Our target was ThiS, a small bacterial sulfur carrier protein involved in thiamine biosynthesis. The site spanned several strands and their neighboring loops, and the binder was an antibody Fv.

Target sequence: MISLTVNGRNLQFDEELSGSQLLEKLDRNAKTLVIEHNGKIIPVAEFLESMVRDGDELELVTLVGGG

Starting antibody: VH: EVQLVESGGGLVQPGGSLRLSCAASGFTLSDYAMSWVRQAPGKGLEWVASIRPQFDLTDYADSVKGRFTISADTSKNTAYLQMNSLRAEDTAVYYCARGRRLLLYYELWGQGTLVTVSS VL: DIQMTQSPSSLSASVGDRVTITCRASQDTGYELAWYQQKPGKAPKLLIYSASSLQSGVPSRFSGSGSGTDFTLTISSLQPEDFATYYCQQFYGGTATFGQGTKVEIK

Structure prediction before any mutation:
């Protein structure tokens, strides 16, 4: 049982999961996301291979427009 | 202590330009999404622009696109709003506000700076 | 653009009353909605983020609920210091839009 904060909401999962498993469960498209994991903005490719653990805080934002 | 201080407001003629500053203290500005939110006299809040400095990512409300430019200077820990081609409807108190690293909900606000656009 | 519509535009209530303010989004915003309080001459103050999360230092008489397109701010027992204008604000998709505000007058 792990608890995460994603975009200010607490979510619970049975066990630790990879970044890719998390995005799949949240139905988010990795190609359009900017990701902050525990205070650090990281590349999507790095996030997909990393583990998400109990107490982790995430911000997931879909890119809108240019930038 | 953590704070934001806006400056640069004043009276300007239509078609003129003005640059607002938002000086941050007590935290590193480039770690956060920063926004300008304005409020015309007697009216509600209107989001104007946001910058996420670590991505060099900017977004603008349709009402200001092409006329306003948001920027940040990390060495001065300050965000800016360059306002060109000003119109009477731009008259407002301009707040800068600190979001999360990426998310645009605002825990910290400045006191605001008044911009008046009139002949 | 996501449009946010608040109801009512204004209300009068007595100290101790339960006050409910609603906010409707023009499209699904998930849980990405915040509520602010603003008193005359002051900057807005964050009350609720992510639909129902209470900001630190905000009295527990304030609560938020809802998801998707329909959201509610509740003040369980109105106090004299709660005279203010209240705004909802979506932060879905990397942009922001505020509702038009609800003015709460203490009778």
């Amino acid at each position: 049982m792990i608890s995460l904060t994603v975009n200010g909401r607490n979510l619970q999962f049975d066990e630790e999961l990879s970044g890719s498993q998390l995005l799949e469960k949240l139905d988010r498209n990795a190609k359009t996301l900017v990701i902050e994991h525990n205070g650090k903005i990281i590349p999507v490719a790095e996030f997909l291979e990393s583990m998400v653990r109990d107490g982790d805080e995430l911000e997931l934002v879909t890119l809108v427009g240019g930038g | 202590e953590v704070q934001l201080v806006e400056s640069g407001g004043g009276l300007v003629q239509p078609g003129g330009s003005l640059r607002l500053s938002c000086a941050a203290s007590g935290f590193t500005l480039s770690d956060y999404a920063m926004s300008w939110v304005r409020q015309a006299p007697g009216k509600g809040l209107e989001w104007v622009a946001s910058i996420r400095p670590q991505f060099d990512l900017t977004d603008y409300a349709d009402s200001v696109k092409g006329r306003f430019t948001i920027s940040a200077d990390t060495s001065k820990n300050t965000a800016y709003l360059q306002m060109n081609s000003l119109r009477a409807e731009d008259t407002a108190v301009y707040y800068c506000a600190r979001g999360r690293r990426l998310l645009l909900y605002y825990e910290l606000w400045g006191q605001g700076t008044l911009v008046t656009v009139s002949s | 653009d996501i449009q946010m519509t608040q109801s009512p535009s204004s209300l009068s209530a007595s100290v101790g009353d339960r006050v409910t303010i609603t906010c409707r989004a023009s499209q699904d915003t998930g849980y990405e909605l915040a509520w602010y309080q603003q008193k005359p001459g002051k900057a807005p103050k964050l009350l609720i983020y992510s639909a129902s999360s209470l900001q630190s230092g905000v009295p527990s008489r304030f609560s938020g609920s809802g998801s998707g397109t329909d959201f509610t701010l509740t003040i369980s027992s109105l106090q004299p210091e709660d005279f203010a204008t209240y705004y909802c604000q979506q932060f879905y998709g990397g942009t922001a839009t505020f509702g038009q505000g609800t003015k709460v007058e203490i009778k």

Every structure and change in binding here was computed, and none was measured. Numbering runs sequentially along each chain.

At the start, heavy-chain CDR-H3 lay against the strands around target E36 and E59, while the light chain met the target's N7–R9 turn. Each mutant was built on, and compared with, the best design so far, which we call the reference.

## Mutant 1

Heavy-chain L103F + light-chain Y31R was predicted to strongly disfavor binding. The leucine had packed against target N7 and E59, with a backbone hydrogen bond to E59, and the tyrosine against target R9. The mutant had no reliable pose. Crowding by phenylalanine or repulsion between arginines could have been responsible.

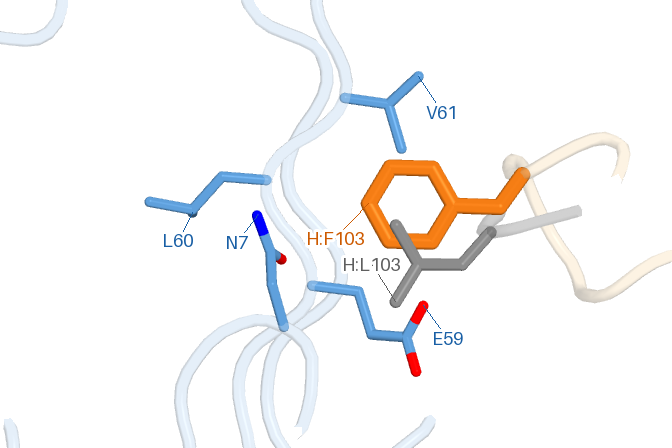
Heavy-chain L103F is shown with target N7, E59 and V61, with the old side chain gray, the new one orange and the target blue. These views use one predicted model apiece and draw its polar contacts as dashes; the discussion ignores those that don't recur across predictions.

## Mutant 2

With heavy-chain F55K + light-chain S50I, the model suggested much weaker binding. The phenylalanine in CDR-H2 had rested on target V34 and I41, a hydrophobic patch ill suited to lysine. The serine in CDR-L2 had touched target G8 and hydrogen-bonded to the N7 backbone, which isoleucine's side chain cannot do. No dependable pose emerged to separate these effects.

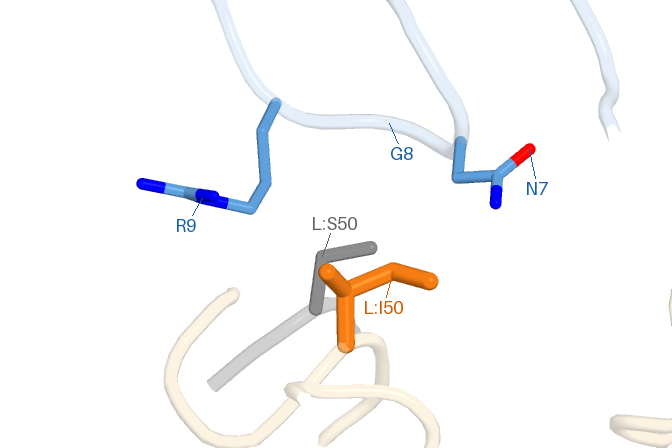
Light-chain S50I is shown with target N7, G8 and R9.

## Mutant 3

Light-chain S50M alone made the binder far inferior to the reference in predicted binding, and its placement became uncertain. Methionine is longer than serine and lacks its hydroxyl, so the spot against target N7 and G8 probably needed something small and polar.

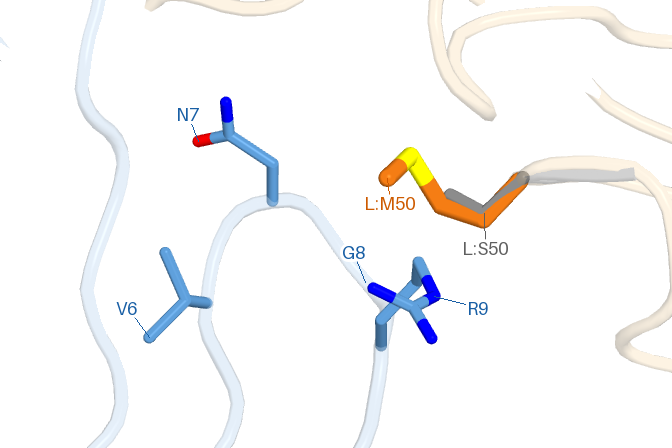
Light-chain S50M, laid onto the reference pose, is shown with target V6 through R9.

## Mutant 4

Light-chain Y31W was expected to leave the antibody better able to bind. In CDR-L1, tyrosine had packed only on target R9. Tryptophan covered V6, R9 and L11 and hydrogen-bonded to the backbone at V6 and N7, while light-chain E32 gained a salt bridge to target R28. A broader ring with an NH donor apparently suited this surface. This became the reference.

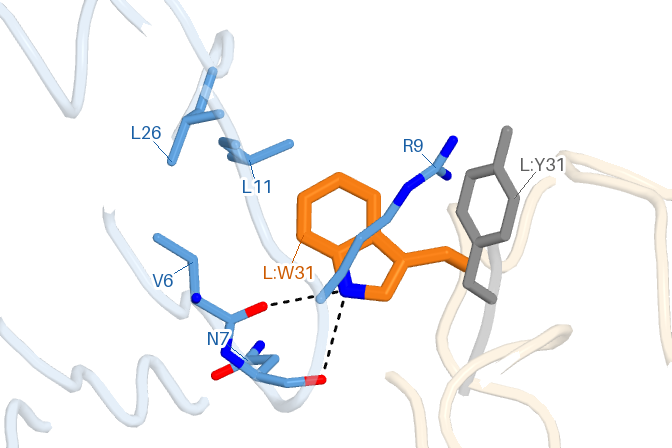
Light-chain Y31W is shown with target V6, N7, R9 and L11.

## Mutant 5

Heavy-chain D59P + light-chain G93I favored binding in the prediction. The aspartate in CDR-H2 had only grazed the target's tail, and proline made no lasting contact. In CDR-L3, isoleucine packed on target V64, which glycine had merely brushed. Light-chain Y92 gained packing on target R28, while light-chain S53 lost its bond to the target G8 backbone. Added hydrophobic contact may have helped, though neither substitution was tested alone. Both were kept.

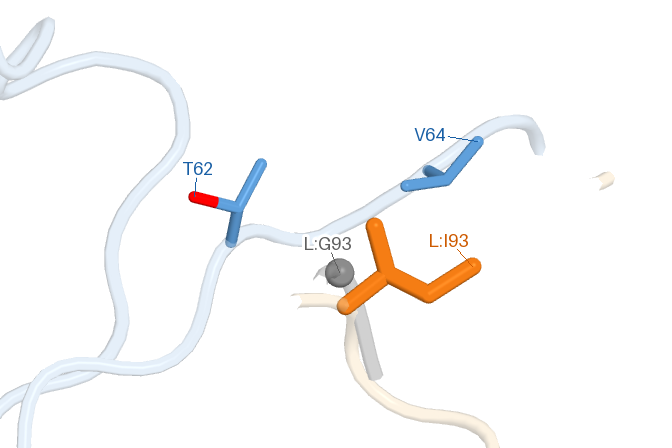
Light-chain G93I is shown with target T62 and V64.

## Mutant 6

With heavy-chain L57M + heavy-chain R101H + light-chain S50L, computed binding was much worse. The leucine had touched target L63, and the arginine had formed a salt bridge with target E36, which a shorter, mostly neutral histidine would struggle to keep. No trustworthy pose remained, but losing the serine at the target's turn had already proved costly alone.

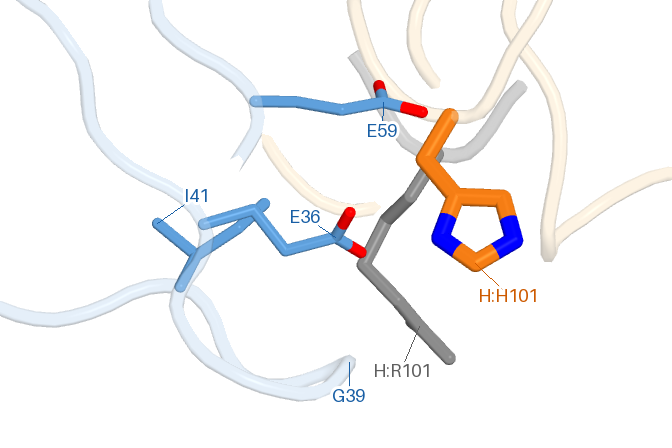
Heavy-chain R101H is shown with target E36, G39 and E59.

## Mutant 7

Light-chain E32D made the binder superior to the reference in modelled binding. Aspartate kept glutamate's packing and hydrogen bond with target N7, but lacked its salt bridge to R28 in this model. The contacts therefore did not explain the gain, though a shorter side chain has less flexibility to lose. It was carried forward.

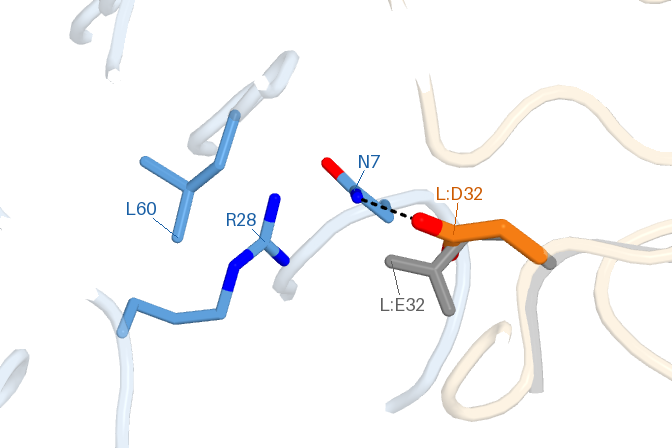
Light-chain E32D is shown with target N7 and R28.

## Mutant 8

Heavy-chain L102I + light-chain Y92R + light-chain G94R was predicted to leave the antibody better able to bind. Isoleucine preserved leucine's contacts with target V34, I35, E36, I41, E59 and V61. Both CDR-L3 positions kept their backbone hydrogen bonds to target T62. Light-chain R94 added packing on target L63, and light-chain R92 still lay against target R28, despite their like charges.

Meanwhile, light-chain I93 moved from target V64 to G65, and heavy-chain R101 lost its bond to the target G39 backbone. No single substitution could be credited, and all three entered the reference.

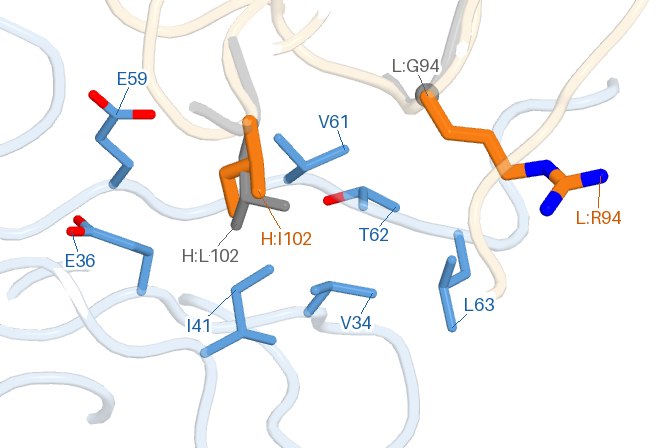
Heavy-chain L102I + light-chain G94R is shown with target V34, I41, V61, T62 and L63.

## Mutant 9

Heavy-chain R101Y + light-chain R92K + light-chain I93V disfavored binding in the calculation. Tyrosine kept arginine's packing on target E36 and E59, lysine reproduced the contacts with R28 and T62, and valine touched V64 instead of G65. With so much preserved, the cause was unclear, although removing a positive charge beside the target's glutamates may have contributed.

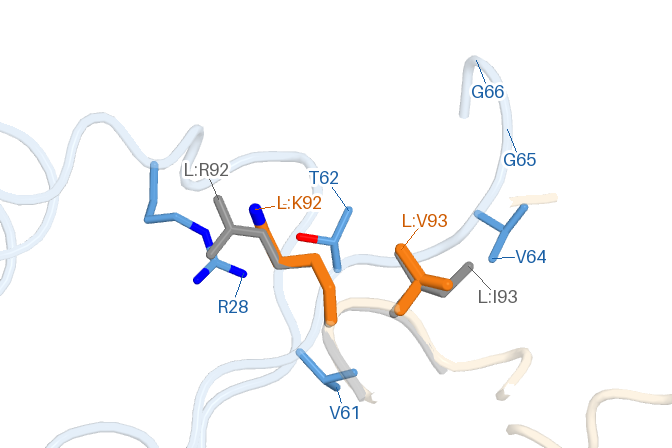
Light-chain R92K + light-chain I93V is shown with target R28, T62, V64 and G65.

## Mutant 10

With light-chain R94F, predicted binding was about the same. Phenylalanine retained the backbone bond to target T62 and the packing on L63, though light-chain I93 lost touch with target G65. Positive charge thus seemed dispensable here. The reference kept its arginine.

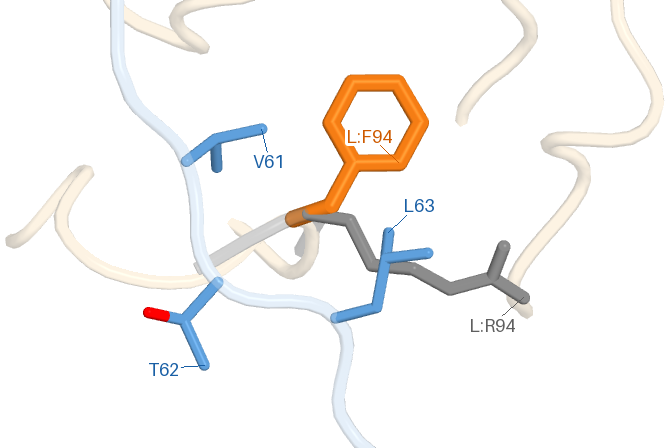
Light-chain R94F is shown with target V61, T62 and L63.

## Mutant 11

Light-chain Q27S left the binder on par with the reference in computed binding. Neither residue at this CDR-L1 position made steady contact with the target, which probably explained the indifference. The glutamine stayed.

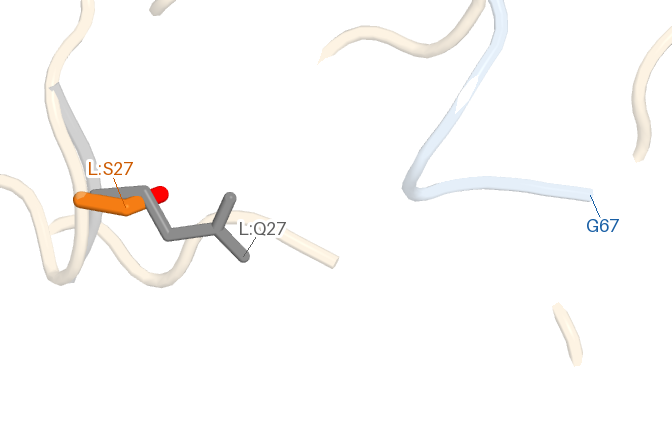
Light-chain Q27S is shown with target G67.

## Mutant 12

Heavy-chain I102H + light-chain R92M + light-chain I93H was expected to leave the antibody far less able to bind. The CDR-H3 histidine hydrogen-bonded to target E36 but gave up isoleucine's packing on V34, I35 and V61, and both its neighbors lost their backbone bonds to target E59. Methionine still packed on target R28, while the CDR-L3 histidine only skimmed T62. New contacts elsewhere did not compensate, perhaps because a polar ring had disturbed the hydrophobic center.

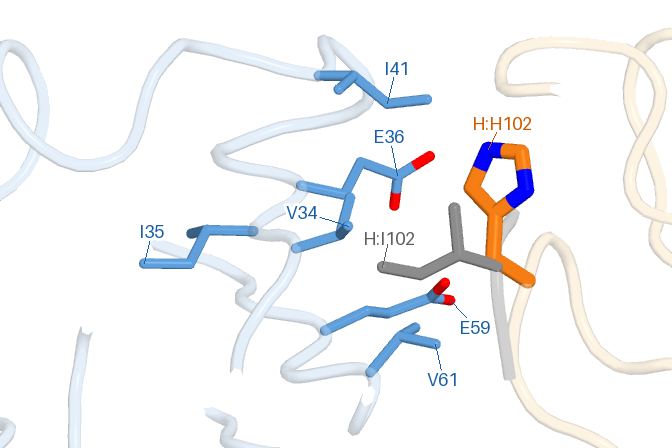
Heavy-chain I102H is shown with target V34, E36, I41, E59 and V61.

## Mutant 13

Light-chain F91T sharply disfavored binding in the model. Phenylalanine had only brushed target N7, threonine only brushed V61, and light-chain S52 lost a hydrogen bond to target R9. These small changes hardly accounted for the drop. The CDR-L3 ring may have supported the antibody's own loops.

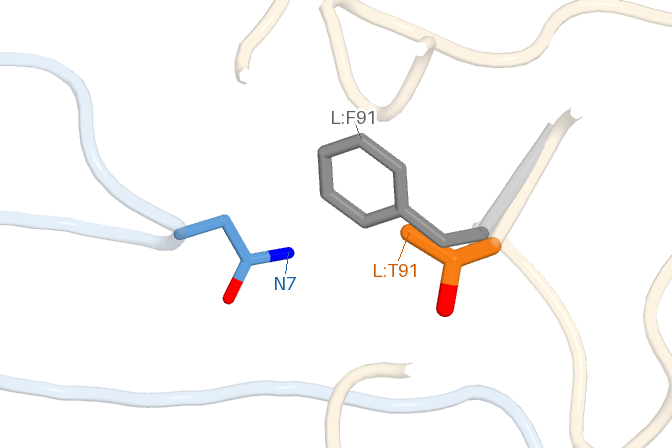
Light-chain F91T is shown with target N7.

## Mutant 14

With heavy-chain R100D, predicted binding was far worse. Arginine had made little contact with target E59 in the reference, but aspartate placed a negative charge beside it. Heavy-chain R101 lost its backbone bond to that glutamate, and heavy-chain I102 lost packing on target E36 and I41. Repulsion had plausibly loosened CDR-H3.

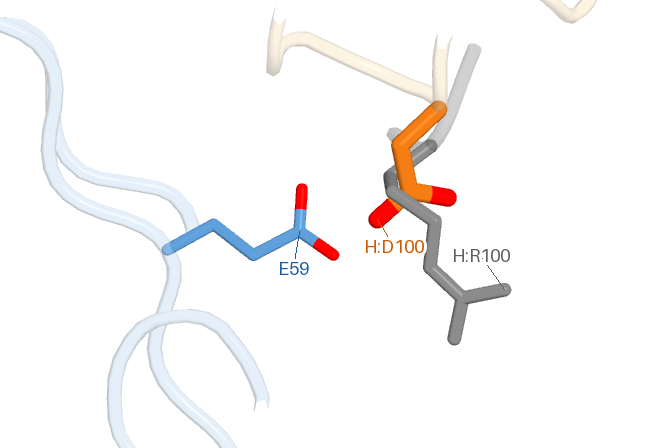
Heavy-chain R100D is shown with target E59.

## Mutant 15

Heavy-chain I102L + heavy-chain L103R + light-chain R92H made the binder far inferior to the reference in expected binding. The new arginine formed a salt bridge with target E59, but the pose shifted and CDR-H3 lost its backbone bonds to that residue. Histidine made no steady contact, and light-chain W31 left target V6. Since heavy-chain L102 had served in earlier references, the other substitutions were likelier causes.

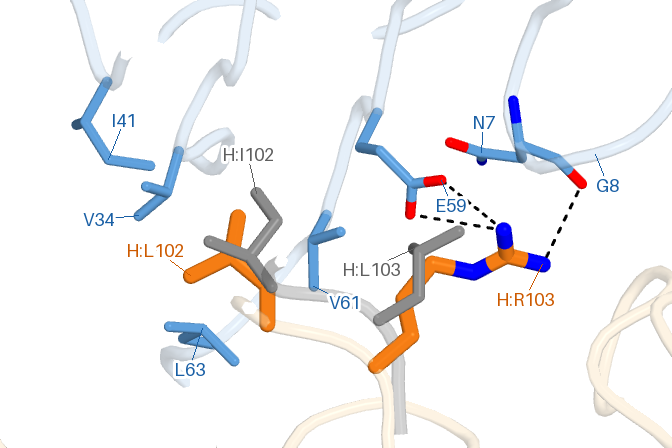
Heavy-chain I102L + heavy-chain L103R is shown with target N7, V34, I41, E59 and V61.

## Mutant 16

Heavy-chain L103F + light-chain W31D + light-chain I93H was predicted to leave the antibody much less able to bind, and no credible pose was found. Aspartate could not be expected to cover target V6, R9 and L11 as tryptophan had. The other substitutions replaced aliphatic side chains at target N7/E59 and T62/G65 with rings, so the blame could not be assigned.

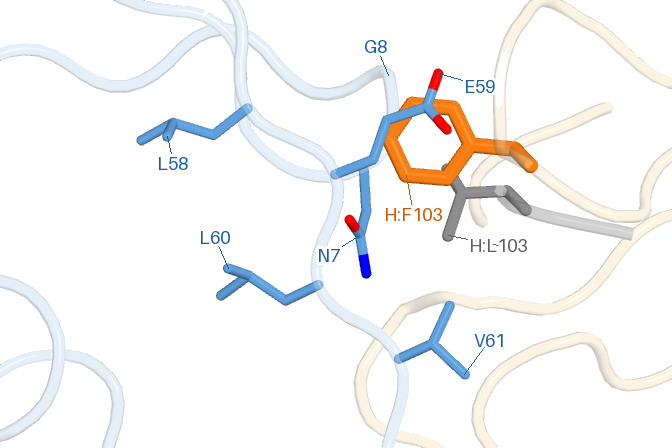
Heavy-chain L103F, laid onto the reference pose, is shown with target N7, E59 and V61.

## The resulting design

The best design was mutant 8, carrying heavy-chain D59P + L102I and light-chain Y31W + E32D + Y92R + G93I + G94R. Its predicted binding was far better than the starting antibody's, with a confidently modelled interface.

Final antibody: VH: EVQLVESGGGLVQPGGSLRLSCAASGFTLSDYAMSWVRQAPGKGLEWVASIRPQFDLTPYADSVKGRFTISADTSKNTAYLQMNSLRAEDTAVYYCARGRRILLYYELWGQGTLVTVSS VL: DIQMTQSPSSLSASVGDRVTITCRASQDTGWDLAWYQQKPGKAPKLLIYSASSLQSGVPSRFSGSGSGTDFTLTISSLQPEDFATYYCQQFRIRTATFGQGTKVEIK

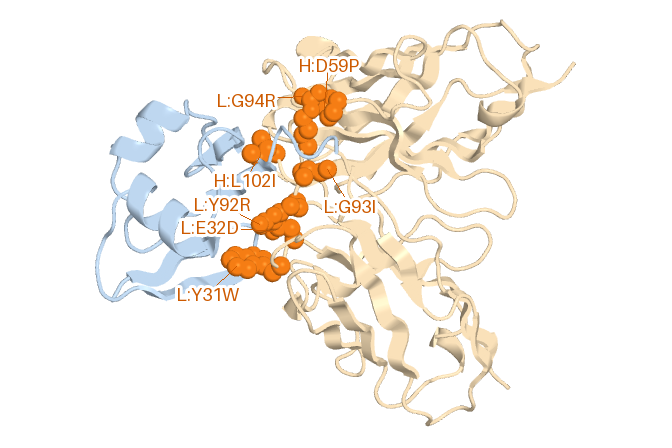
The whole complex is shown with the target pale blue, the antibody pale orange and substituted side chains as orange spheres.

So what did this target want? The predictions favored backbone hydrogen bonds from heavy-chain residues 101–103 to target E59, and from light-chain residues 92 and 94 to target T62. They favored a branched aliphatic residue at heavy-chain 102 over target V34, I41 and V61, with heavy-chain F55 and L103 alongside and arginines near the target's glutamates. At the target's N7 turn, they favored tryptophan at light-chain 31, aspartate at 32 and serine at 50. Light-chain 93 did well as isoleucine, and 94 accepted arginine or phenylalanine.

The clearest things to avoid were a bulky hydrophobic residue at light-chain 50, negative charge at heavy-chain 100, and trading light-chain F91 for a small polar residue. Less certainly, since they were tested only in combinations, the predictions also argued against histidine at heavy-chain 102 and larger side chains at heavy-chain 103.